# Side-chain swaps in a nanobody against PSPTO_5037

The target was the UPF0301 protein PSPTO_5037 from Pseudomonas syringae pv. tomato.

Target sequence: MKKVSPSYLKHQFLIAMPHMHDENFAQTLTYVVEHNANGAMGLVINRPQSLTLADVLEQLRPELPAPKRCQEIAIHAGGPVQTDRGFVLHPSGQTFQATVDLPGGISLSTSQDVLFSIADGYGPDQNVITLGYAGWDAGQLDAEMADNAWLTCSFDPAILFDVDSDQRLDAAARRLGINLALISTQAGHA

Starting nanobody, numbered sequentially along the chain: QVQLQESGGGLVQAGGSLRLSCAASGHTFSNLYMGWFRQAPGKEREFVGAIDLDGDPLSYADSVKDRFTISRDNAKNTVYLEMNNLKPEDTAVYYCAALNSAFPILVEESDYAYWGQGTQVTVSS

Folding the sequences together gives this model.
Amino acid sequence: MKKVSPSYLKHQFLIAMPHMHDENFAQTLTYVVEHNANGAMGLVINRPQSLTLADVLEQLRPELPAPKRCQEIAIHAGGPVQTDRGFVLHPSGQTFQATVDLPGGISLSTSQDVLFSIADGYGPDQNVITLGYAGWDAGQLDAEMADNAWLTCSFDPAILFDVDSDQRLDAAARRLGINLALISTQAGHA
Amino acid sequence: QVQLQESGGGLVQAGGSLRLSCAASGHTFSNLYMGWFRQAPGKEREFVGAIDLDGDPLSYADSVKDRFTISRDNAKNTVYLEMNNLKPEDTAVYYCAALNSAFPILVEESDYAYWGQGTQVTVSS
Repeated sequence: MKKVSPSYLKHQFLIAMPHMHDENFAQTLTYVVEHNANGAMGLVINRPQSLTLADVLEQLRPELPAPKRCQEIAIHAGGPVQTDRGFVLHPSGQTFQATVDLPGGISLSTSQDVLFSIADGYGPDQNVITLGYAGWDAGQLDAEMADNAWLTCSFDPAILFDVDSDQRLDAAARRLGINLALISTQAGHA
Repeated sequence: QVQLQESGGGLVQAGGSLRLSCAASGHTFSNLYMGWFRQAPGKEREFVGAIDLDGDPLSYADSVKDRFTISRDNAKNTVYLEMNNLKPEDTAVYYCAALNSAFPILVEESDYAYWGQGTQVTVSS
């Protein structure tokens, strides 16, 4: 049976509009992993934390010193749901215990073995690691779009893997021809 | 609000085949991710496989890959597990599980909100 989806936002970036004041989403860029009749799931990709992969590995494998390079791999705050659960976006081609392939040649993995593979030098060398995710109930993201809470931007792997996290929001906005600093319901301090 | 009922378990000889069914009550079945788990005597319950809303398998456990097939019939509110080339180590209670949210990786027990009562499969040598 051929399924016709309404305008769902799977595999898009969500750009938080300047009037977004929810502290979980203000000034965020979110990758939408899934959007369907049950709701949506996304990962905020521009909120690196002081926590690193080295810190996570010390908890998971305390008997082994974490490789020094893992100190430079920041863990992102992916959203407010299940903040003790890890999510890794990476290029497709490697499969781990809990991996799903997404459109556009990328995959999402949630099992610990992906972190060990990165640490042990077996890749994936390109990755974005989050704790937690953003969740929307049925119809919620659709309603927020109707209220102009978000702009959408087509997926671009360079934004995910080649752009520093603090530049990702502006990079996505620039692909739409938009300067977020000039768009405000409260014009900066006005 | 989702109720799941497994059926089709029984005794089968090694090398044989069996098809399990899991009927779901309610018209929301087409919005459910579905999975199968199993629990052998004295063991923890383990993942067998999962299927998405469109009827495409999401994943299978390595131990059952190429022998088991998950399918669904949304018109009948039913998910199936076709088990071929059965081995004695496949002996277990098989559980159907479901989730009604947009979460794409469904390999752990904690990923599922609703569970059936289980059906016994026994594979004799």

Every structure and outcome below was predicted by computer, and none was measured in the laboratory.

Mutant 1. P104I replaced a proline in the binder's CDR3 that rested against target V33. Grafting it onto the baseline, the best design so far, loosened the predicted grip, and it was dropped. No reliable pose emerged, so contacts could not explain the loss, though proline's rigidity may have helped shape the loop.

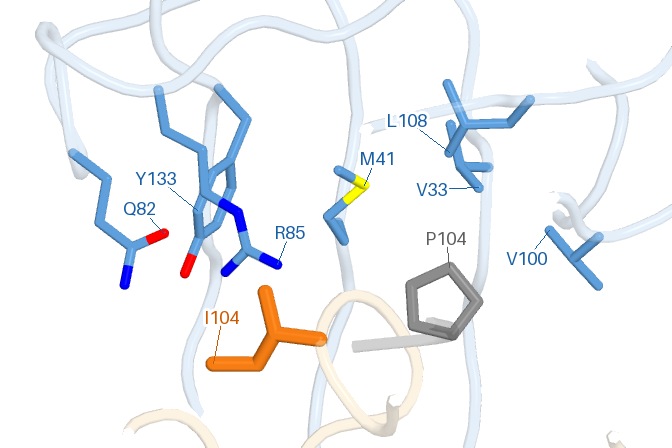
P104I overlaid on the baseline pose near target V33, M41 and V100, with the old side chain gray, the new one orange and target residues blue. These views use one predicted model apiece and draw its polar contacts as dashes; a bond that most other predictions lack is treated as absent in the text.

Mutant 2. Y33F changed a CDR1 tyrosine that grazed target E34 and N36, and S101N changed a CDR3 serine that brushed target N38. The computed verdict was detrimental, and the baseline stood. The complex could not be modelled with confidence. Each swap removed a hydroxyl, but either could have been responsible.

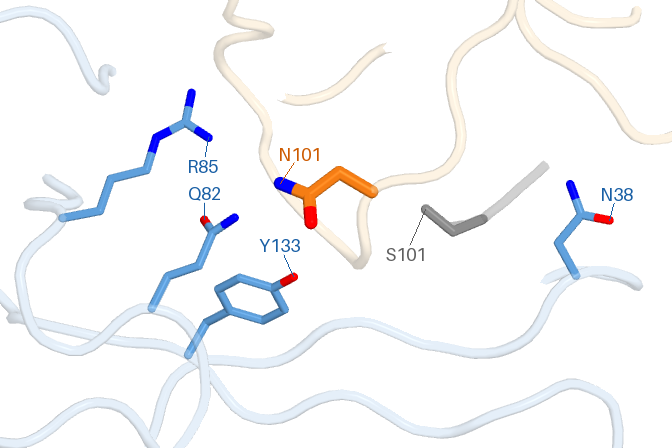
S101N overlaid on the baseline pose, with target N38, R85 and Y133.

Mutant 3. L53G removed a CDR2 side chain lightly touching target N36, while D111S replaced a CDR3 aspartate that formed a salt bridge with target R85. The pair was predicted to reduce affinity and was discarded. Its placement was uncertain, leaving the lost charge and a floppier CDR2 as possible causes.

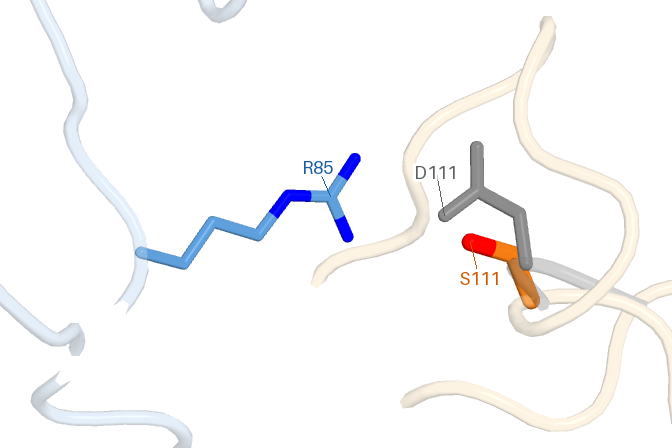
D111S overlaid on the baseline pose beside target R85.

Mutant 4. F103L removed a CDR3 ring lying against target M41, R85, F87 and Y133, and D111T removed the charge paired with R85. With both in place, the modelled binder appeared to underperform the baseline, so neither was kept. Without a dependable pose, the cause remained open.

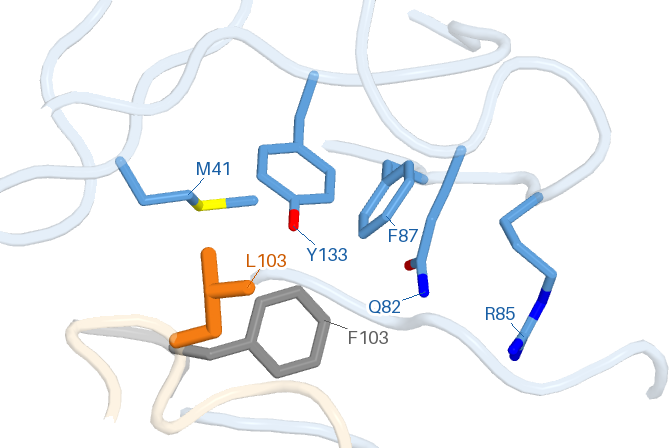
F103L among target M41, R85, F87 and Y133.

Mutant 5. V107F enlarged a CDR3 valine that contacted target A98. Calculations indicated that it favored complex formation, and it entered the baseline. The ring lay along target A98, T99 and V100, and binder S101 gained a backbone hydrogen bond to target N38. Phenylalanine probably covered nonpolar surface that valine was too short to reach.

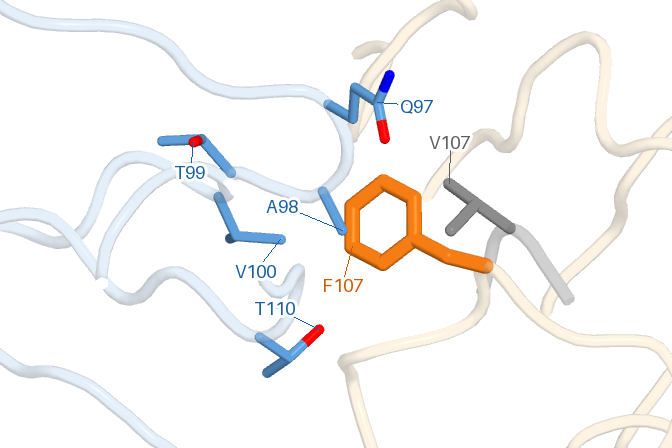
V107F beside target A98, T99 and V100.

Mutant 6. Y33R replaced the tyrosine, which now hydrogen-bonded to target N36, and S101T altered the serine whose backbone bonded to target N38. The predicted binding outlook was strongly negative, and the pair was rejected. No convincing pose was found. A flexible, charged arginine may have been a poor substitute for the ring, but neither swap was isolated.

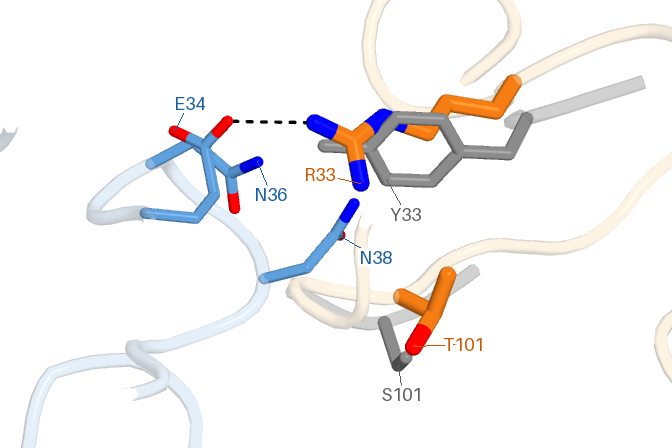
S101T and Y33R with target E34, N36 and N38.

Mutant 7. S101T, at the contact with target N38, came with F103M, which replaced the ring against target M41, R85, F87 and Y133. Grafting them onto the baseline improved its predicted grip, and both were kept. T101 made backbone hydrogen bonds to target N36 and N38, while M103 touched M41 and Y133. Binder D52 gained a salt bridge to target K10, whereas D111 lost its bridge to R85 and P104 lost contact with target E34 and M41. The binder seemed to have resettled, with neither swap creditable alone. The result also cast suspicion on Y33R in mutant 6.

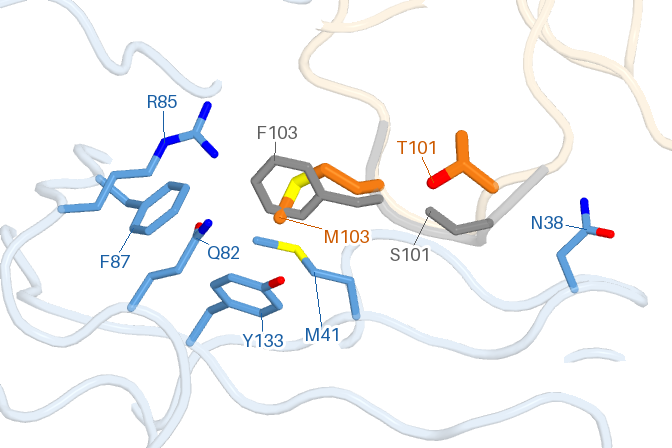
F103M and S101T with target N38, M41 and Y133.

Mutant 8. A102K lengthened a CDR3 alanine nestled against target G39 and A40. The computed verdict was severely detrimental, so alanine stayed. Lysine kept those contacts and added a hydrogen bond to the backbone of target W136 and a salt bridge to target D137. These gains did not explain the result. Perhaps confining a long side chain and stripping water from its charge cost more than the new bonds repaid.

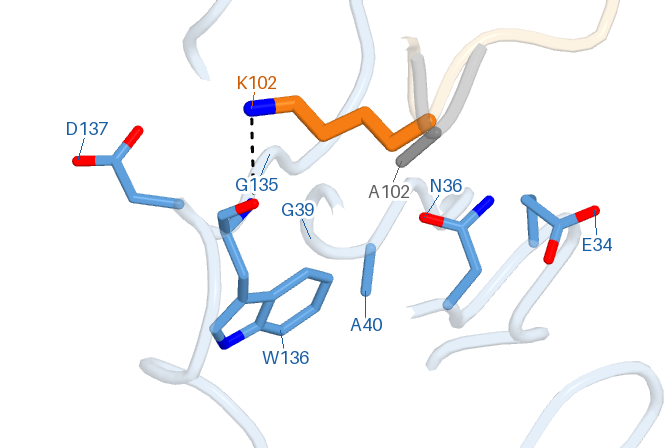
A102K with target G39, A40, W136 and D137.

Mutant 9. Y33L, D52I, L53K and A102S came together. Y33 now hydrogen-bonded to target E34, D52 paired with target K10, L53 leaned on target N36, and A102 met target G39 and A40. The set was predicted to reduce affinity sharply and was dropped. No trustworthy pose resulted. Replacing polar partners of charged target residues with hydrocarbon was one plausible cause.

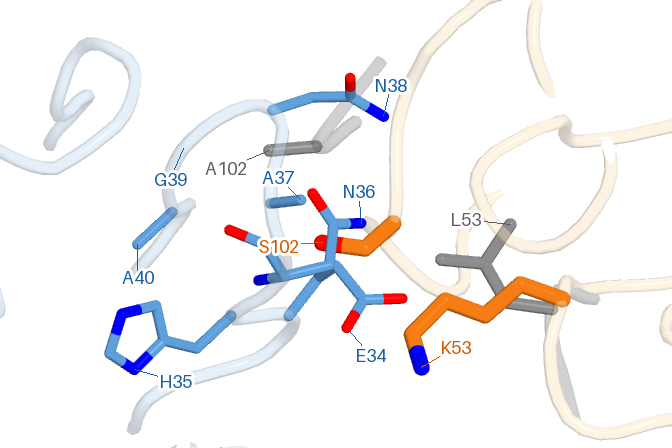
A102S and L53K overlaid on the baseline pose near target N36, G39 and A40.

Mutant 10. N31L changed a CDR1 residue with a backbone hydrogen bond to target N38, and N100R changed a CDR3 residue that only skimmed N38. With these in place, the modelled binder appeared to fall far short of the baseline, which was retained. Its position was unresolved, although bulkier side chains might have crowded this target loop.

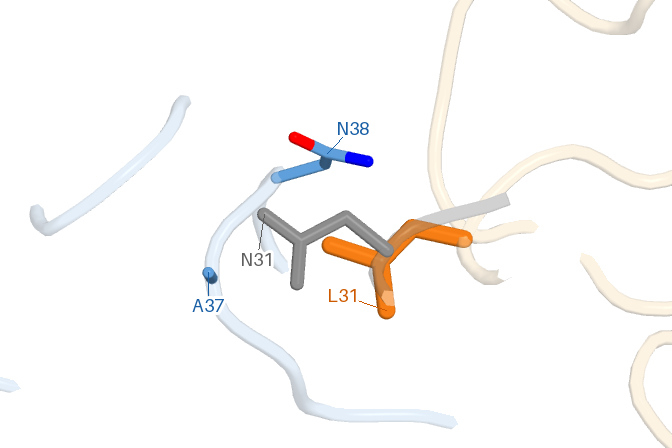
N31L beside target A37 and N38.

Mutant 11. N100K, M103N, P104V and I105L all lay in CDR3. N100 had grazed target N38, M103 had touched target M41 and Y133, P104 target V33, and I105 target V100, L108 and T110. Calculations indicated that the set disfavored complex formation, and it was not adopted. K100 still only grazed N38, N103 touched M41 and hydrogen-bonded to Y133, and V104 met target V33, E34 and V100. L105 shifted to target M41 and F87, and leaving its old patch may have contributed to the loss.

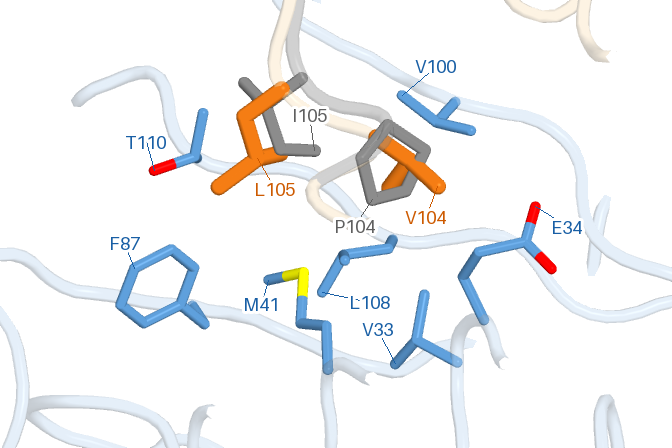
I105L and P104V with target V33, M41, F87 and V100.

Mutant 12. T101N replaced the threonine whose backbone bonded to target N36 and N38, and A102Y replaced the alanine against target G39 and A40. The predicted binding outlook was very poor, leaving the baseline unchanged. No reliable pose was obtained. Like mutant 8, this suggested little tolerance for bulk at 102, though T101N could also have mattered.

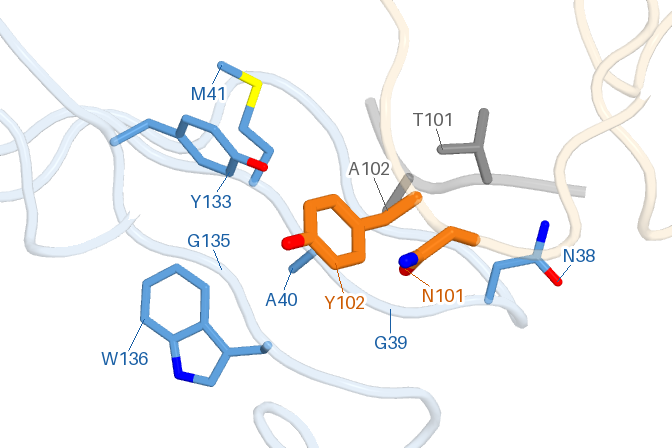
A102Y and T101N near target N38, G39 and A40.

Mutant 13. M34F in CDR1 and L99I in CDR3 changed residues without stable target contacts. They came with M103N, at the contact with target M41 and Y133, and P104V, at the contact with target V33. Grafting all four onto the baseline tightened its predicted grip, and all were carried forward. N103 hydrogen-bonded to Y133 and V104 touched target E34, while F34 and I99 still made no lasting contact and may have acted through loop shape. M103N and P104V had also appeared in mutant 11, so the accompanying swaps evidently mattered.

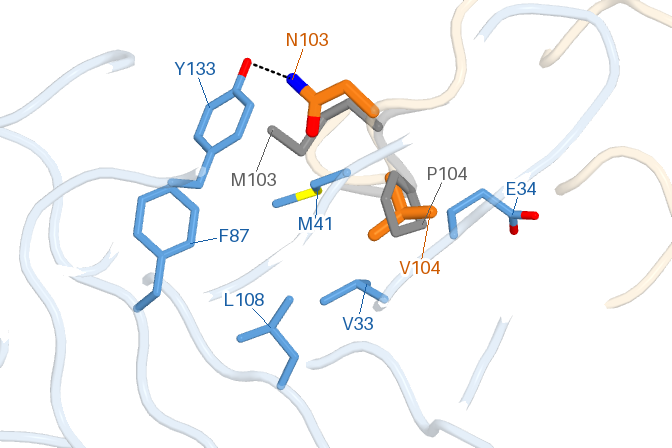
P104V and M103N with target V33, E34, M41 and Y133.

Mutant 14. N100G removed a side chain from a position just within reach of target N38. The computed verdict was beneficial, and glycine joined the baseline. Its contact with N38 remained marginal and did not explain the gain. Glycine may have eased crowding or allowed a more comfortable backbone turn.

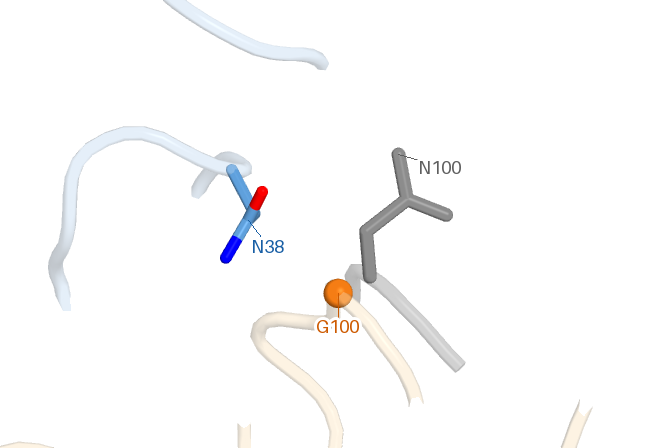
N100G beside target N38.

Mutant 15. G100Q, N103M, V104L and I105F enlarged four CDR3 residues. G100 had brushed target N38, and N103 had touched target M41 and bonded to Y133. V104 had contacted target V33, E34 and V100, and I105 target T110. The set was predicted to be strongly affinity-reducing and was discarded. The pose was uncertain, but the combined bulk may have overfilled the interface.

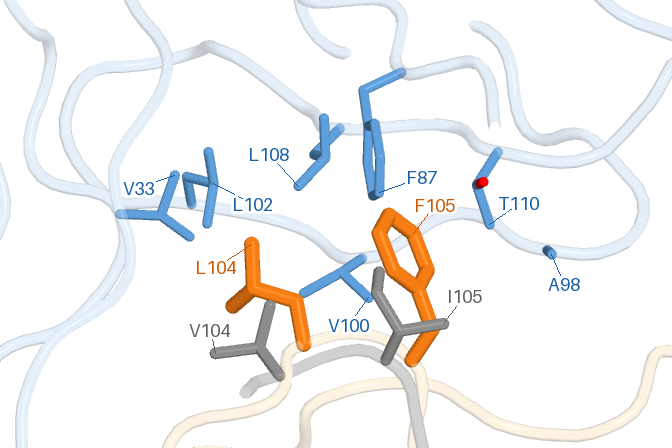
I105F and V104L overlaid on the baseline pose near target V33, V100 and T110.

Mutant 16. F107V restored valine in place of the ring spanning target A98, T99 and V100. With it, the modelled binder appeared to underperform the baseline greatly, so phenylalanine stayed. Valine held no steady contact, and the hydrogen bonds from binder S59 to the target T99 backbone and from binder N103 to target Y133 disappeared. The ring probably steadied the wider interface.

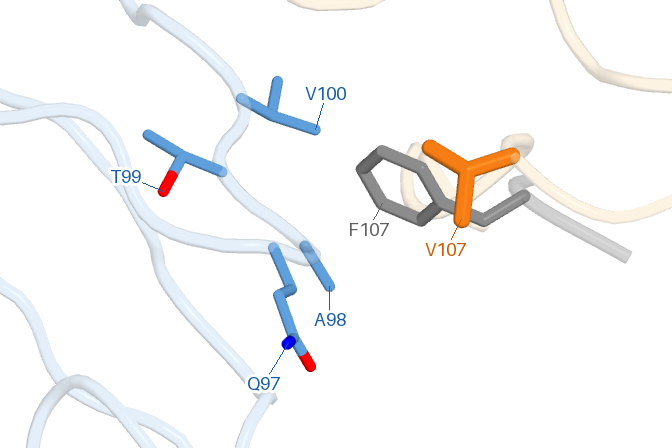
F107V with target A98, T99 and V100.

Mutant 17. F107L put leucine in place of the same ring on target A98, T99 and V100. Calculations indicated that it disfavored complex formation, though less than valine had, and it was dropped. Leucine reached A98 and V100 but missed T99. Binder N103 lost its bond to target Y133, and V104 its contact with target V100. A medium-sized aliphatic group seemed to replace the ring only partly.

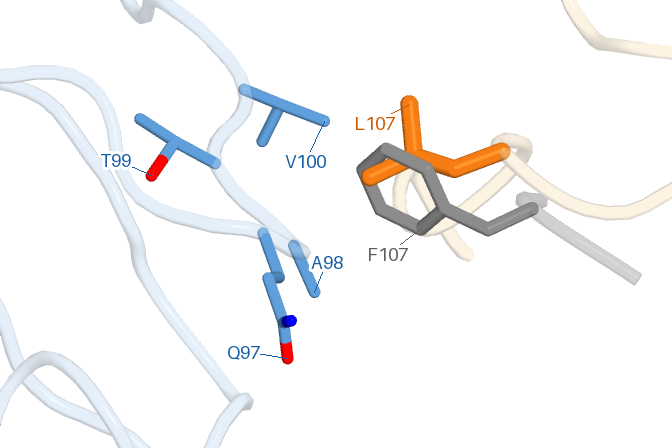
F107L with target A98, T99 and V100.

The best design overall was mutant 14, predicted to bind far better than the start. It carried M34F, L99I, N100G, S101T, F103N, P104V and V107F.

Final sequence: QVQLQESGGGLVQAGGSLRLSCAASGHTFSNLYFGWFRQAPGKEREFVGAIDLDGDPLSYADSVKDRFTISRDNAKNTVYLEMNNLKPEDTAVYYCAAIGTANVILFEESDYAYWGQGTQVTVSS

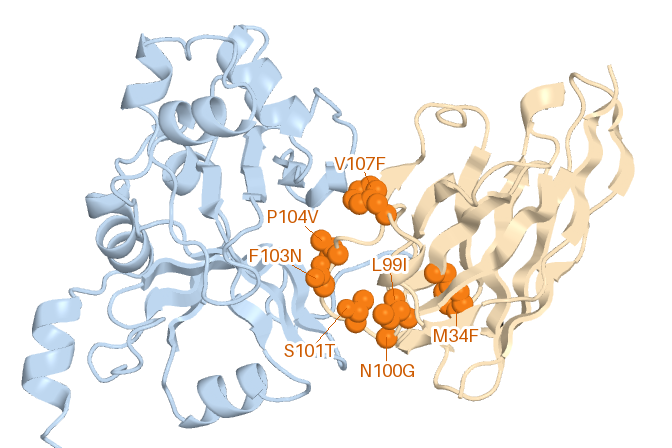
The final complex, with the target pale blue, the binder pale orange and side chains that differ from the start as orange spheres.

The predictions most clearly favored phenylalanine at binder position 107, spread across target A98, T99 and V100. They also favored small residues near the target's N38 to A40 stretch, namely glycine at 100 and alanine at 102. With less direct support, they favored T101 bonding through its backbone to target N36 and N38, a polar N103 facing target Y133, and modest hydrophobic residues at 104 and 105 against target V33 and T110.

Outside CDR3, the favored interface paired binder N31's backbone with target N38, Y33 with target E34, acidic D52 with target K10, and S59 with the target T99 backbone. Binder L53 and L58 rested on target N36 and V100, respectively. The predictions argued against shrinking 107, placing large residues at 100 or 102, and combinations that removed Y33 or enlarged several CDR3 residues at once.